# Designing a minibinder for an OB domain-containing protein

Our target is an OB domain-containing protein from Candidatus Pelagibacterales.

Target sequence: MNKYRTHNCSELTIKNIGKQTILSGWVHKKRDHGNLLFIDLRDHYGITQCIIDNKNEHFSALEKIKLETVIRIEGEVVARTSETINKEHATGSIEVAIKNFNVLGSTKNFLYQCLAIKNIQKK

Starting minibinder: MDFPSEVLEDVFGYAHEYFGGNLEKALKFLKDIKQGNLNPEVQKVLDEVQERVRKKFPNVKLSRLEIKLLVAKAFYDYAVIEFGPDAIEKIQ

A model of the two together, with the target as the first chain:
Amino acid sequence: MNKYRTHNCSELTIKNIGKQTILSGWVHKKRDHGNLLFIDLRDHYGITQCIIDNKNEHFSALEKIKLETVIRIEGEVVARTSETINKEHATGSIEVAIKNFNVLGSTKNFLYQCLAIKNIQKK
Amino acid sequence: MDFPSEVLEDVFGYAHEYFGGNLEKALKFLKDIKQGNLNPEVQKVLDEVQERVRKKFPNVKLSRLEIKLLVAKAFYDYAVIEFGPDAIEKIQ
Repeated sequence: MNKYRTHNCSELTIKNIGKQTILSGWVHKKRDHGNLLFIDLRDHYGITQCIIDNKNEHFSALEKIKLETVIRIEGEVVARTSETINKEHATGSIEVAIKNFNVLGSTKNFLYQCLAIKNIQKK
Repeated sequence: MDFPSEVLEDVFGYAHEYFGGNLEKALKFLKDIKQGNLNPEVQKVLDEVQERVRKKFPNVKLSRLEIKLLVAKAFYDYAVIEFGPDAIEKIQ
């Protein structure tokens, strides 16, 4: 079992409502409604909508995060409101109320290493 | 460096097809590309991604170096999601 996630982005259903989940994926879409931020978290299996309100300490950081950033989200599975149900997704009856998140990986550092081209060392 | 989201997401999908959840294959590939070891297997991946971008996104012009960085980014990010950052840390 991967300790960095409990579910992929396609697995959650109404049977998971009330349970904690840990997801990893990239920020596919963001929709900012002032006091609420909706994030579509995507992995290679599917999409899960995640939501955070402006009372959460992580709200400002997520509001500023770039699309396609790889993040890990911890939260609770909740029912969607009738206004947010999305029949186009397997997870469209639920969303994840974000409790905590963090950015995953050191992509910038890895890319710096790829650019540095180790051949320069032989000089 | 910022690649168009649609291009990144296509190459994320290709990473999944290529690695198929194989951690050792992912570690070897990521190590090779980081070290500048552009062996035949790495070159084939770069060729495939270059062809995919050319066909699917004809208005996106990427140099060979940019294709290498696109693959490095997408494949690294895929591996972090699929295997967790601790499993990938050893290539750094």

Every structure we discuss is a prediction, and every verdict on binding is computed from those structures rather than measured.

## 1. Y78→F + F83→L

We begin with Y78→F + F83→L, and predicted affinity is much lower. Both sit in the binder's fourth helix. Position 78 still packs against target H44 without its hydroxyl, and position 83 only grazes target N2, before and after. Binder V80 loses touch with target G105, but so small a change hardly explains the drop. We keep the starting sequence as our parent.

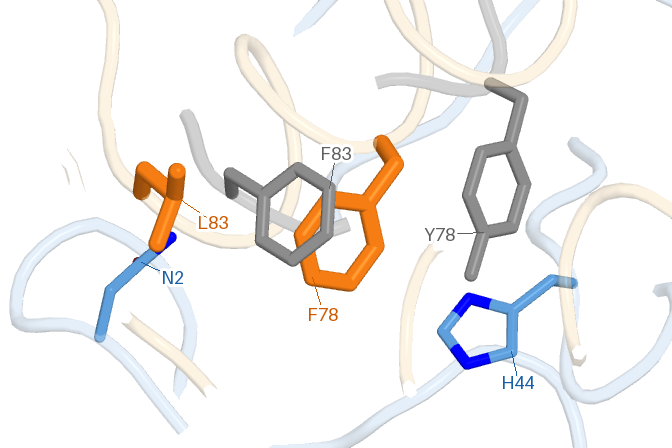
Y78→F + F83→L near target N2 and H44, with old side chains in gray, new ones in orange and target residues in blue. Each close-up shows one of several predicted models, with close polar atoms joined by dashes; only those that persist from model to model count as bonds in the text.

## 2. K34→F + D86→I

With K34→F + D86→I, predicted affinity falls sharply. In the parent, K34 in helix 2 lies against target F110 and Q113, while D86 in helix 5 forms a salt bridge with target K3 and a hydrogen bond to Y4. Both charged side chains become hydrophobic, and the binder no longer has a reliable placement. We can't tell which mutation is responsible.

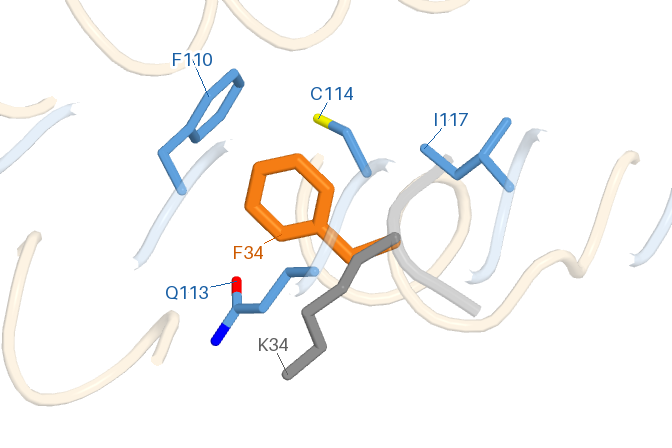
K34→F beside target F110, Q113, C114 and I117.

## 3. D77→E

Next comes D77→E, which lowers predicted affinity. This helix 4 aspartate packs on target V70 and hydrogen bonds to T107. Glutamate keeps both and reaches target W26, but its extra carbon also brings a negative charge close to target E68. That repulsion plausibly outweighs the added packing, and the parent sequence stands.

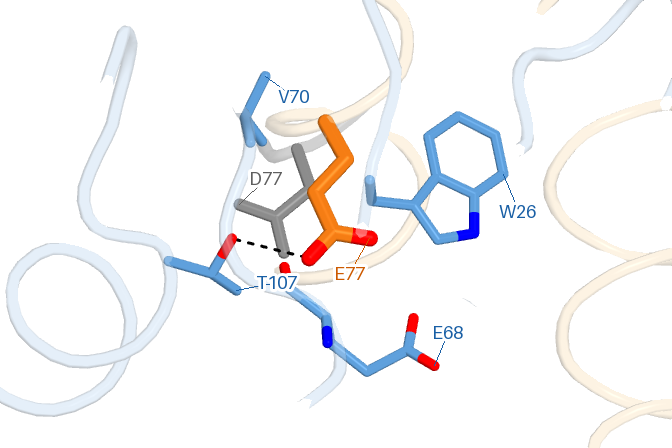
D77→E among target W26, E68, V70 and T107.

## 4. D77→N + G84→K

D77→N + G84→K leaves predicted affinity about where it was. Asparagine retains the hydrogen bond to target T107 and trades packing on V70 for W26. The lysine, in a binder loop, leans on target Y4, while binder D86 loses its salt bridge to K3. Position 77 may need a short polar group more than a charge, though the two mutations could be offsetting each other. Neither is carried forward.

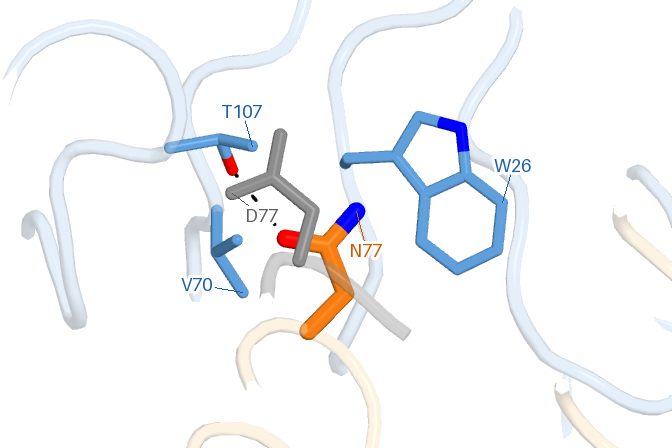
D77→N with target W26, V70 and T107.

## 5. E9→N

Predicted affinity is lower for E9→N. Look at how much this helix 1 glutamate does: it hydrogen bonds to target W26 and H28, packs on W26 and E68, and forms a salt bridge with R42. The shorter, neutral asparagine contacts only R42. Escaping the like charge of target E68 apparently doesn't repay the loss of that network.

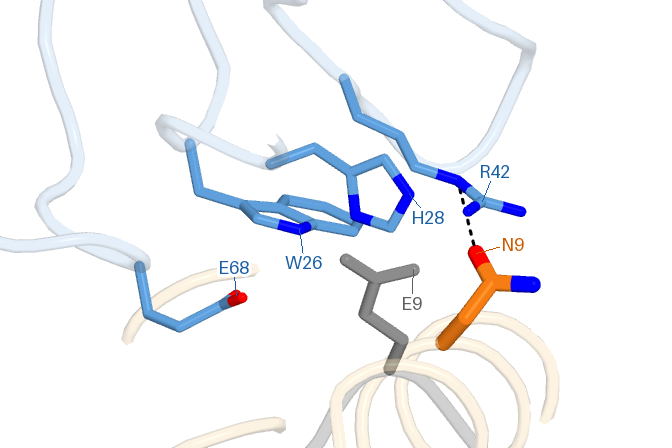
E9→N facing target W26, H28, R42 and E68.

## 6. I81→F + E82→P

Now take I81→F + E82→P, where predicted affinity is far lower. In the parent, I81 rests on the target's strands at S24, G25, W26 and V70, and E82 makes polar contacts with target N2, R5 and Y45. The mutant yields no trustworthy complex. A phenyl ring may crowd the site, and proline, which removes both the acid and a backbone NH, may distort the end of helix 4.

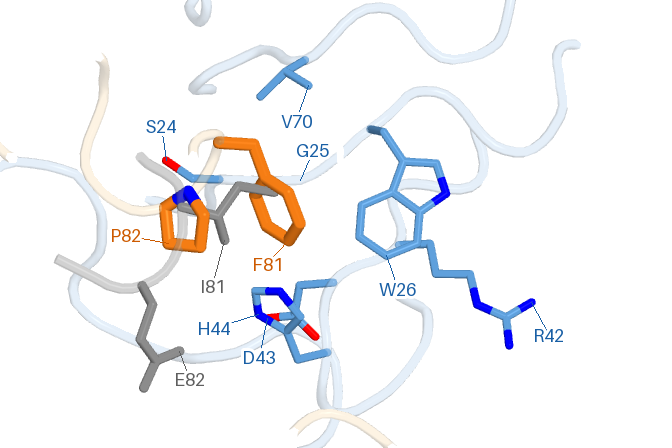
I81→F + E82→P by target S24, G25, W26, R42, D43, H44 and V70.

## 7. E82→Y

E82→Y, on its own, gives a lower predicted affinity. The salt bridge to target R5 disappears, as do the hydrogen bond to Y45 and the backbone hydrogen bond to N2. Tyrosine merely brushes those residues. This corner of the target seems to favor a carboxylate that can pair with its arginine, so we keep the glutamate.

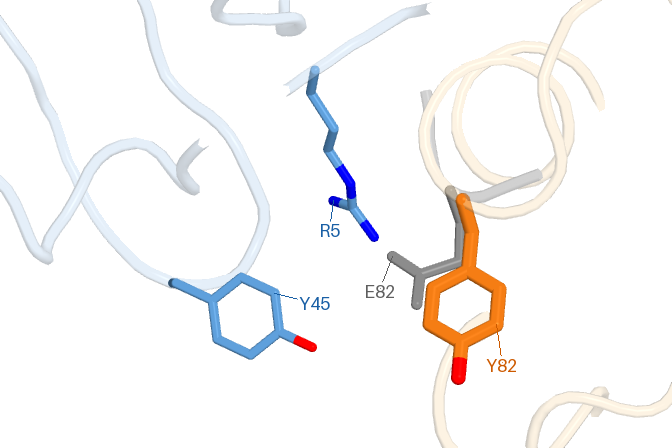
E82→Y next to target R5 and Y45.

## 8. L30→K + K73→I

The pair L30→K + K73→I sends predicted affinity steeply down. Binder L30, in helix 2, normally packs on target F110, and K73, in helix 4, lies along target T107 and L111. With both changed, the binding pose is too uncertain to read. Putting a charge where leucine meets an aromatic ring could be costly, but the isoleucine may contribute too.

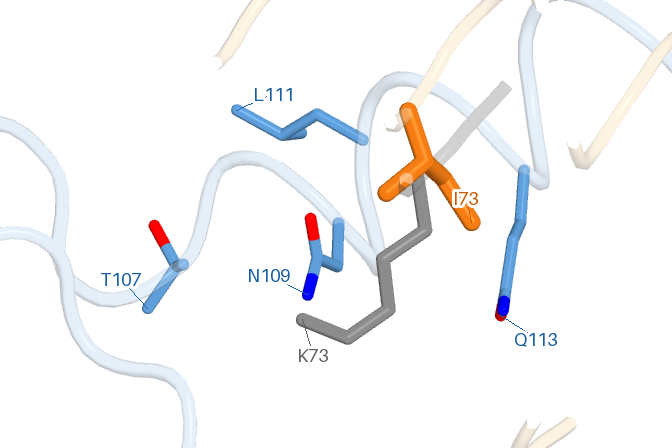
K73→I near target T107, N109, L111 and Q113.

## 9. G84→A + D86→A

For G84→A + D86→A, predicted affinity comes out lower. The new methyl group at loop position 84 packs on target Y4. Alanine at 86, however, gives up the salt bridge to target K3 and the hydrogen bond and packing with Y4. Since round 4 lost that salt bridge with no net cost, the aspartate's hold on Y4 may matter more, although neither mutation is isolated here.

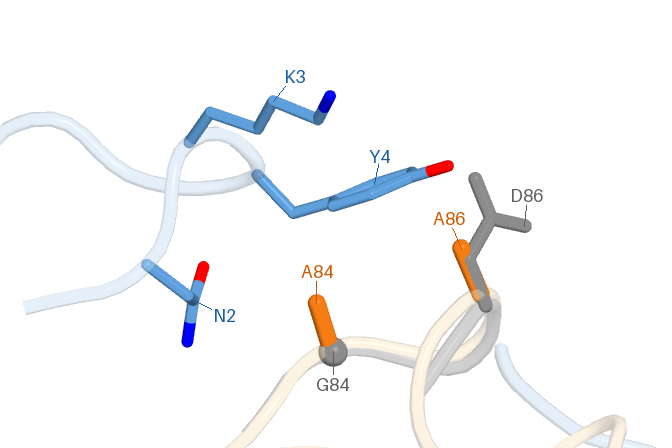
G84→A + D86→A alongside target N2, K3 and Y4.

## 10. G20→N

With G20→N, predicted affinity is higher. Position 20 lies in a binder loop, and neither residue makes a lasting contact with the target, so the contacts don't explain the gain. Asparagine can adopt some of the turn geometries that glycine favors while being less flexible, so it might steady the loop. This becomes our parent sequence.

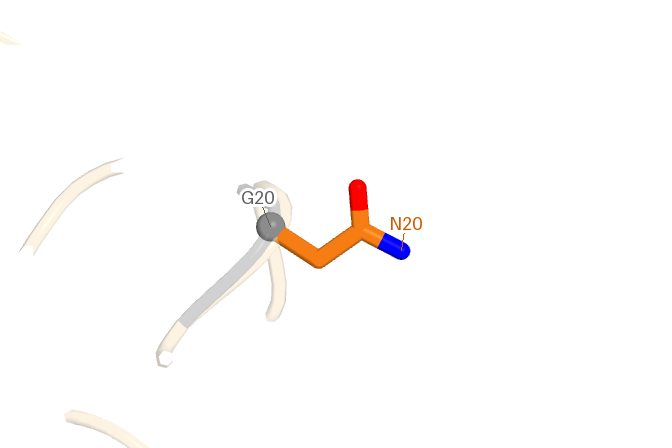
G20→N, with no target residue close enough to be drawn.

## 11. I81→N + D86→I

On that parent, I81→N + D86→I makes predicted affinity much lower. Asparagine puts a polar amide where I81 covered target S24, G25, W26 and V70, and isoleucine at 86 cannot supply the aspartate's hydrogen bond to target Y4. No dependable pose emerges. D86→I also appeared in round 2, with the same result, but each time it has a companion that could be to blame.

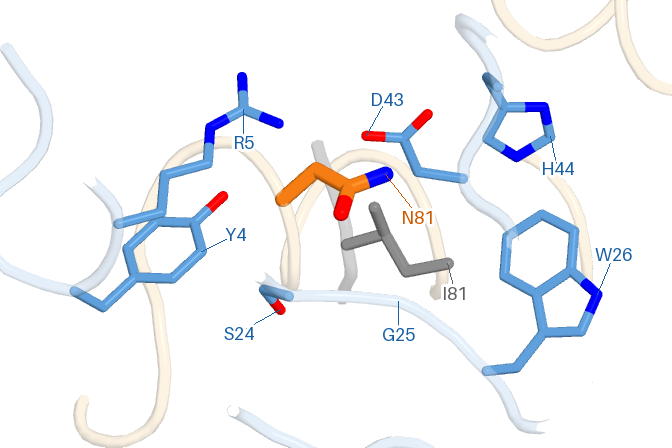
I81→N with target Y4, R5, S24, G25, W26, D43 and H44.

## 12. I81→S + I91→V

A large fall in predicted affinity follows I81→S + I91→V. Position 81 gains a backbone hydrogen bond to target S24, but loses its strand packing and its bond to N2. In helix 5, the shorter valine scarcely reaches target F110, where I91 had packed. Binder Y76 and D77 also lose their hydrogen bonds to target S106 and T107. Shrinking these side chains seems to loosen the surrounding interface, though we can't divide the cost between them.

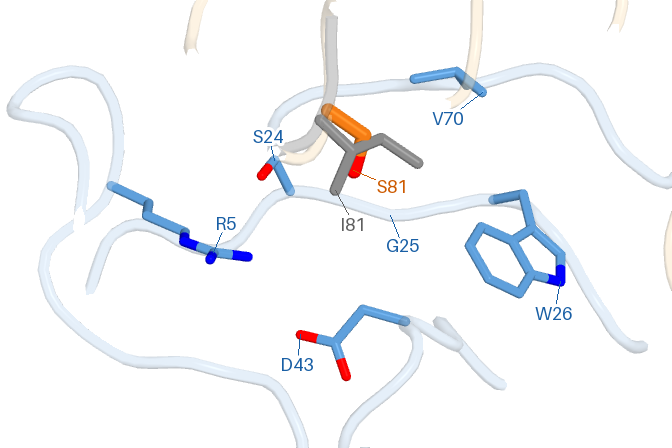
I81→S near target R5, S24, G25, W26, D43 and V70.

## 13. K68→Y

K68→Y reduces predicted affinity. In the current parent, this helix 4 lysine only skims target C114, and tyrosine packs against it properly. But binder L30 leaves target F110, K34 leaves Q113, and Y76 loses its hydrogen bond to the S106 backbone, while D77 picks up contacts with target G105 and S106. The ring appears to win its local contact by shifting the binder at a net cost.

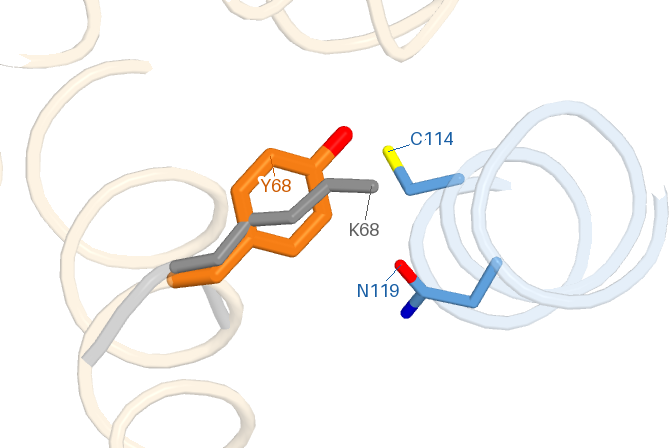
K68→Y beside target C114 and N119.

## 14. H16→N

When we make H16→N, predicted affinity goes down. The histidine, in helix 1, packs on both H44 and Y45 in a target loop. Asparagine stays with H44 but loses Y45. A reasonable reading is that this aromatic pair prefers a ring broad enough to cover both, and a small amide offers too little surface.

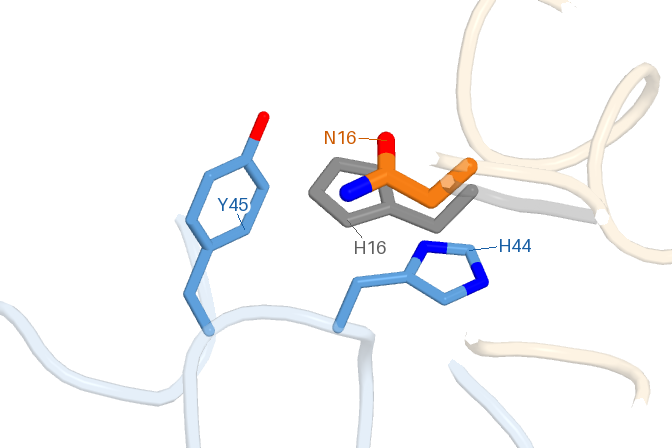
H16→N against target H44 and Y45.

## 15. Y76→F

Y76→F removes just a hydroxyl, and predicted affinity is lower. The ring, in helix 4, still packs on target G105, S106 and F110, but the hydrogen bond to the S106 backbone and the packing on T107 are gone. Binder D77 loses its bond to T107 too, and new contacts with target Q113 and C114 don't appear to compensate. The hydroxyl probably helps hold this stretch of the target in place.

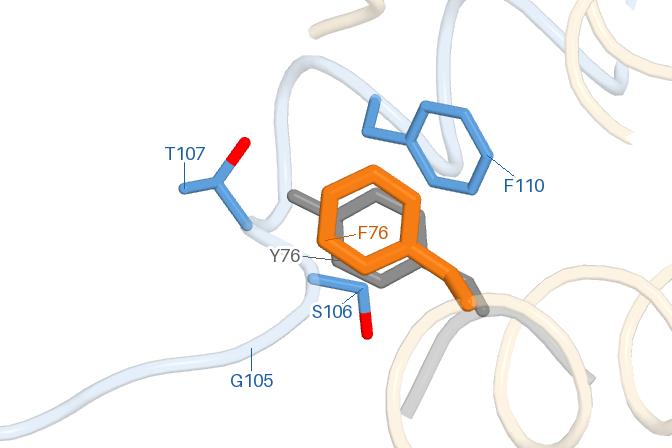
Y76→F among target G105, S106, T107 and F110.

## 16. F12→A + Y78→F

Predicted affinity drops a long way with F12→A + Y78→F. Binder F12, in helix 1, packs on target W26 and makes a backbone hydrogen bond with H44; alanine is left with only a faint touch on H44. Along the same helix, S5 and L8 lose their packing on target E68, and E9 loses its hydrogen bond to W26. Position 78 still packs on H44. It is tempting to blame the missing ring, but Y78→F was also part of the large drop in round 1.

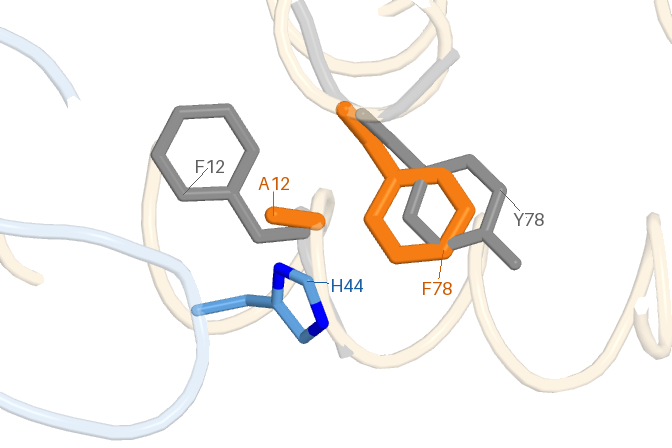
F12→A + Y78→F near target H44, with the old binder laid onto the new pose.

## 17. V45→A

After V45→A, predicted affinity is essentially unchanged. This position is in the binder's third helix, and neither valine nor alanine makes steady contact with the target. Trimming a side chain away from the interface seems to matter little here, and we stay with the parent sequence.

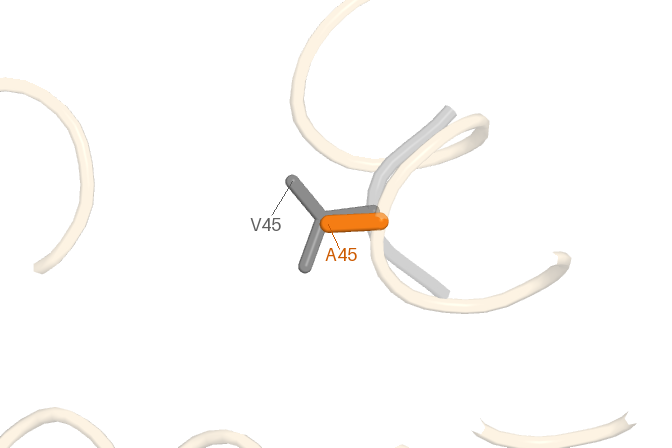
V45→A, with no target residue near enough to show.

## 18. H16→F + K73→H

H16→F + K73→H raises predicted affinity. Phenylalanine covers target H44 and Y45 as histidine did, but with a larger, more hydrophobic face, which fits our reading of round 14. In helix 4, H73 packs on target T107 and L111, where the parent's lysine reached only L111. Binder K68 also regains a hydrogen bond to the backbone of target C114. Either mutation could account for the gain, and both go into the parent sequence.

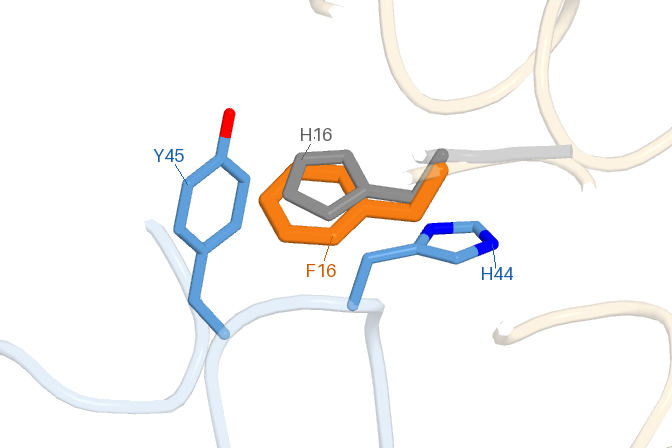
H16→F beside target H44 and Y45.

## 19. E9→T + L65→V

With E9→T + L65→V, predicted affinity is far lower. Threonine hydrogen bonds to target E68 but abandons the glutamate's network with W26, H28 and R42, and binder S5 loses its own bond to E68. In helix 4, valine gives up L65's packing on target L115 and just grazes K118. Round 5 suggests that losing the glutamate is costly by itself, and the shorter side chain at 65 may add to that. We keep neither.

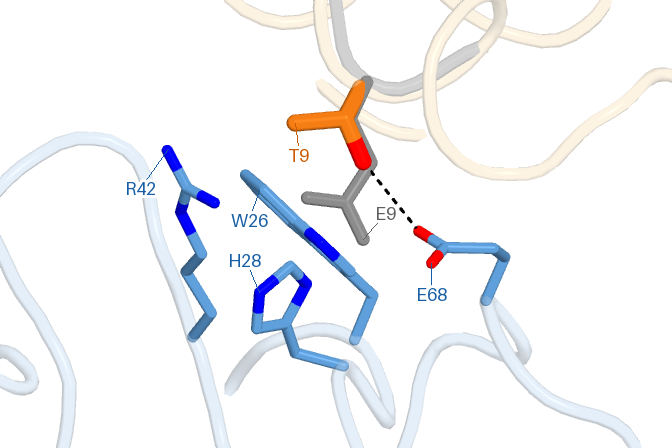
E9→T facing target W26, H28, R42 and E68.

## The resulting design

The best design is the one from round 18, carrying H16→F + G20→N + K73→H. Its predicted affinity is much higher than the starting binder's, and its interface is modelled with confidence.

Final sequence: MDFPSEVLEDVFGYAFEYFNGNLEKALKFLKDIKQGNLNPEVQKVLDEVQERVRKKFPNVKLSRLEIKLLVAHAFYDYAVIEFGPDAIEKIQ

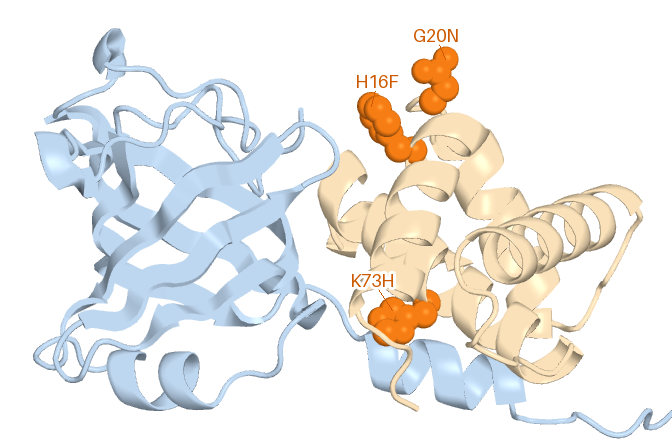
The final complex, with the target in pale blue, the binder in pale orange and side chains that differ from the start as orange spheres.

## What this target wants from a binder

On helix 1, the predictions favor a glutamate at 9 that reaches target W26, H28 and R42, and a ring at 16 spanning target H44 and Y45. On helix 4, they favor a tyrosine at 76 bonded to the target's S106 backbone, a short polar residue at 77 for T107, and a glutamate at 82 for R5 and Y45.

Other preferences are less certain because they come from paired mutations. These are F12 against target W26, I81 on the target's strands, D86 at target Y4, and the tyrosine at 78 beside target H44. The same goes for the binder's contacts with the target's helical region: L30 and K34 on F110, L65 on L115, and H73 on T107 and L111. Away from the interface, asparagine at 20 is favored over glycine.

The predictions argue against lengthening the acid at 77 toward target E68, shortening the side chains at 9 and 16, and putting tyrosine at 68 or 82. Above all, they favor keeping the existing polar network and close packing, because an added contact often costs others nearby.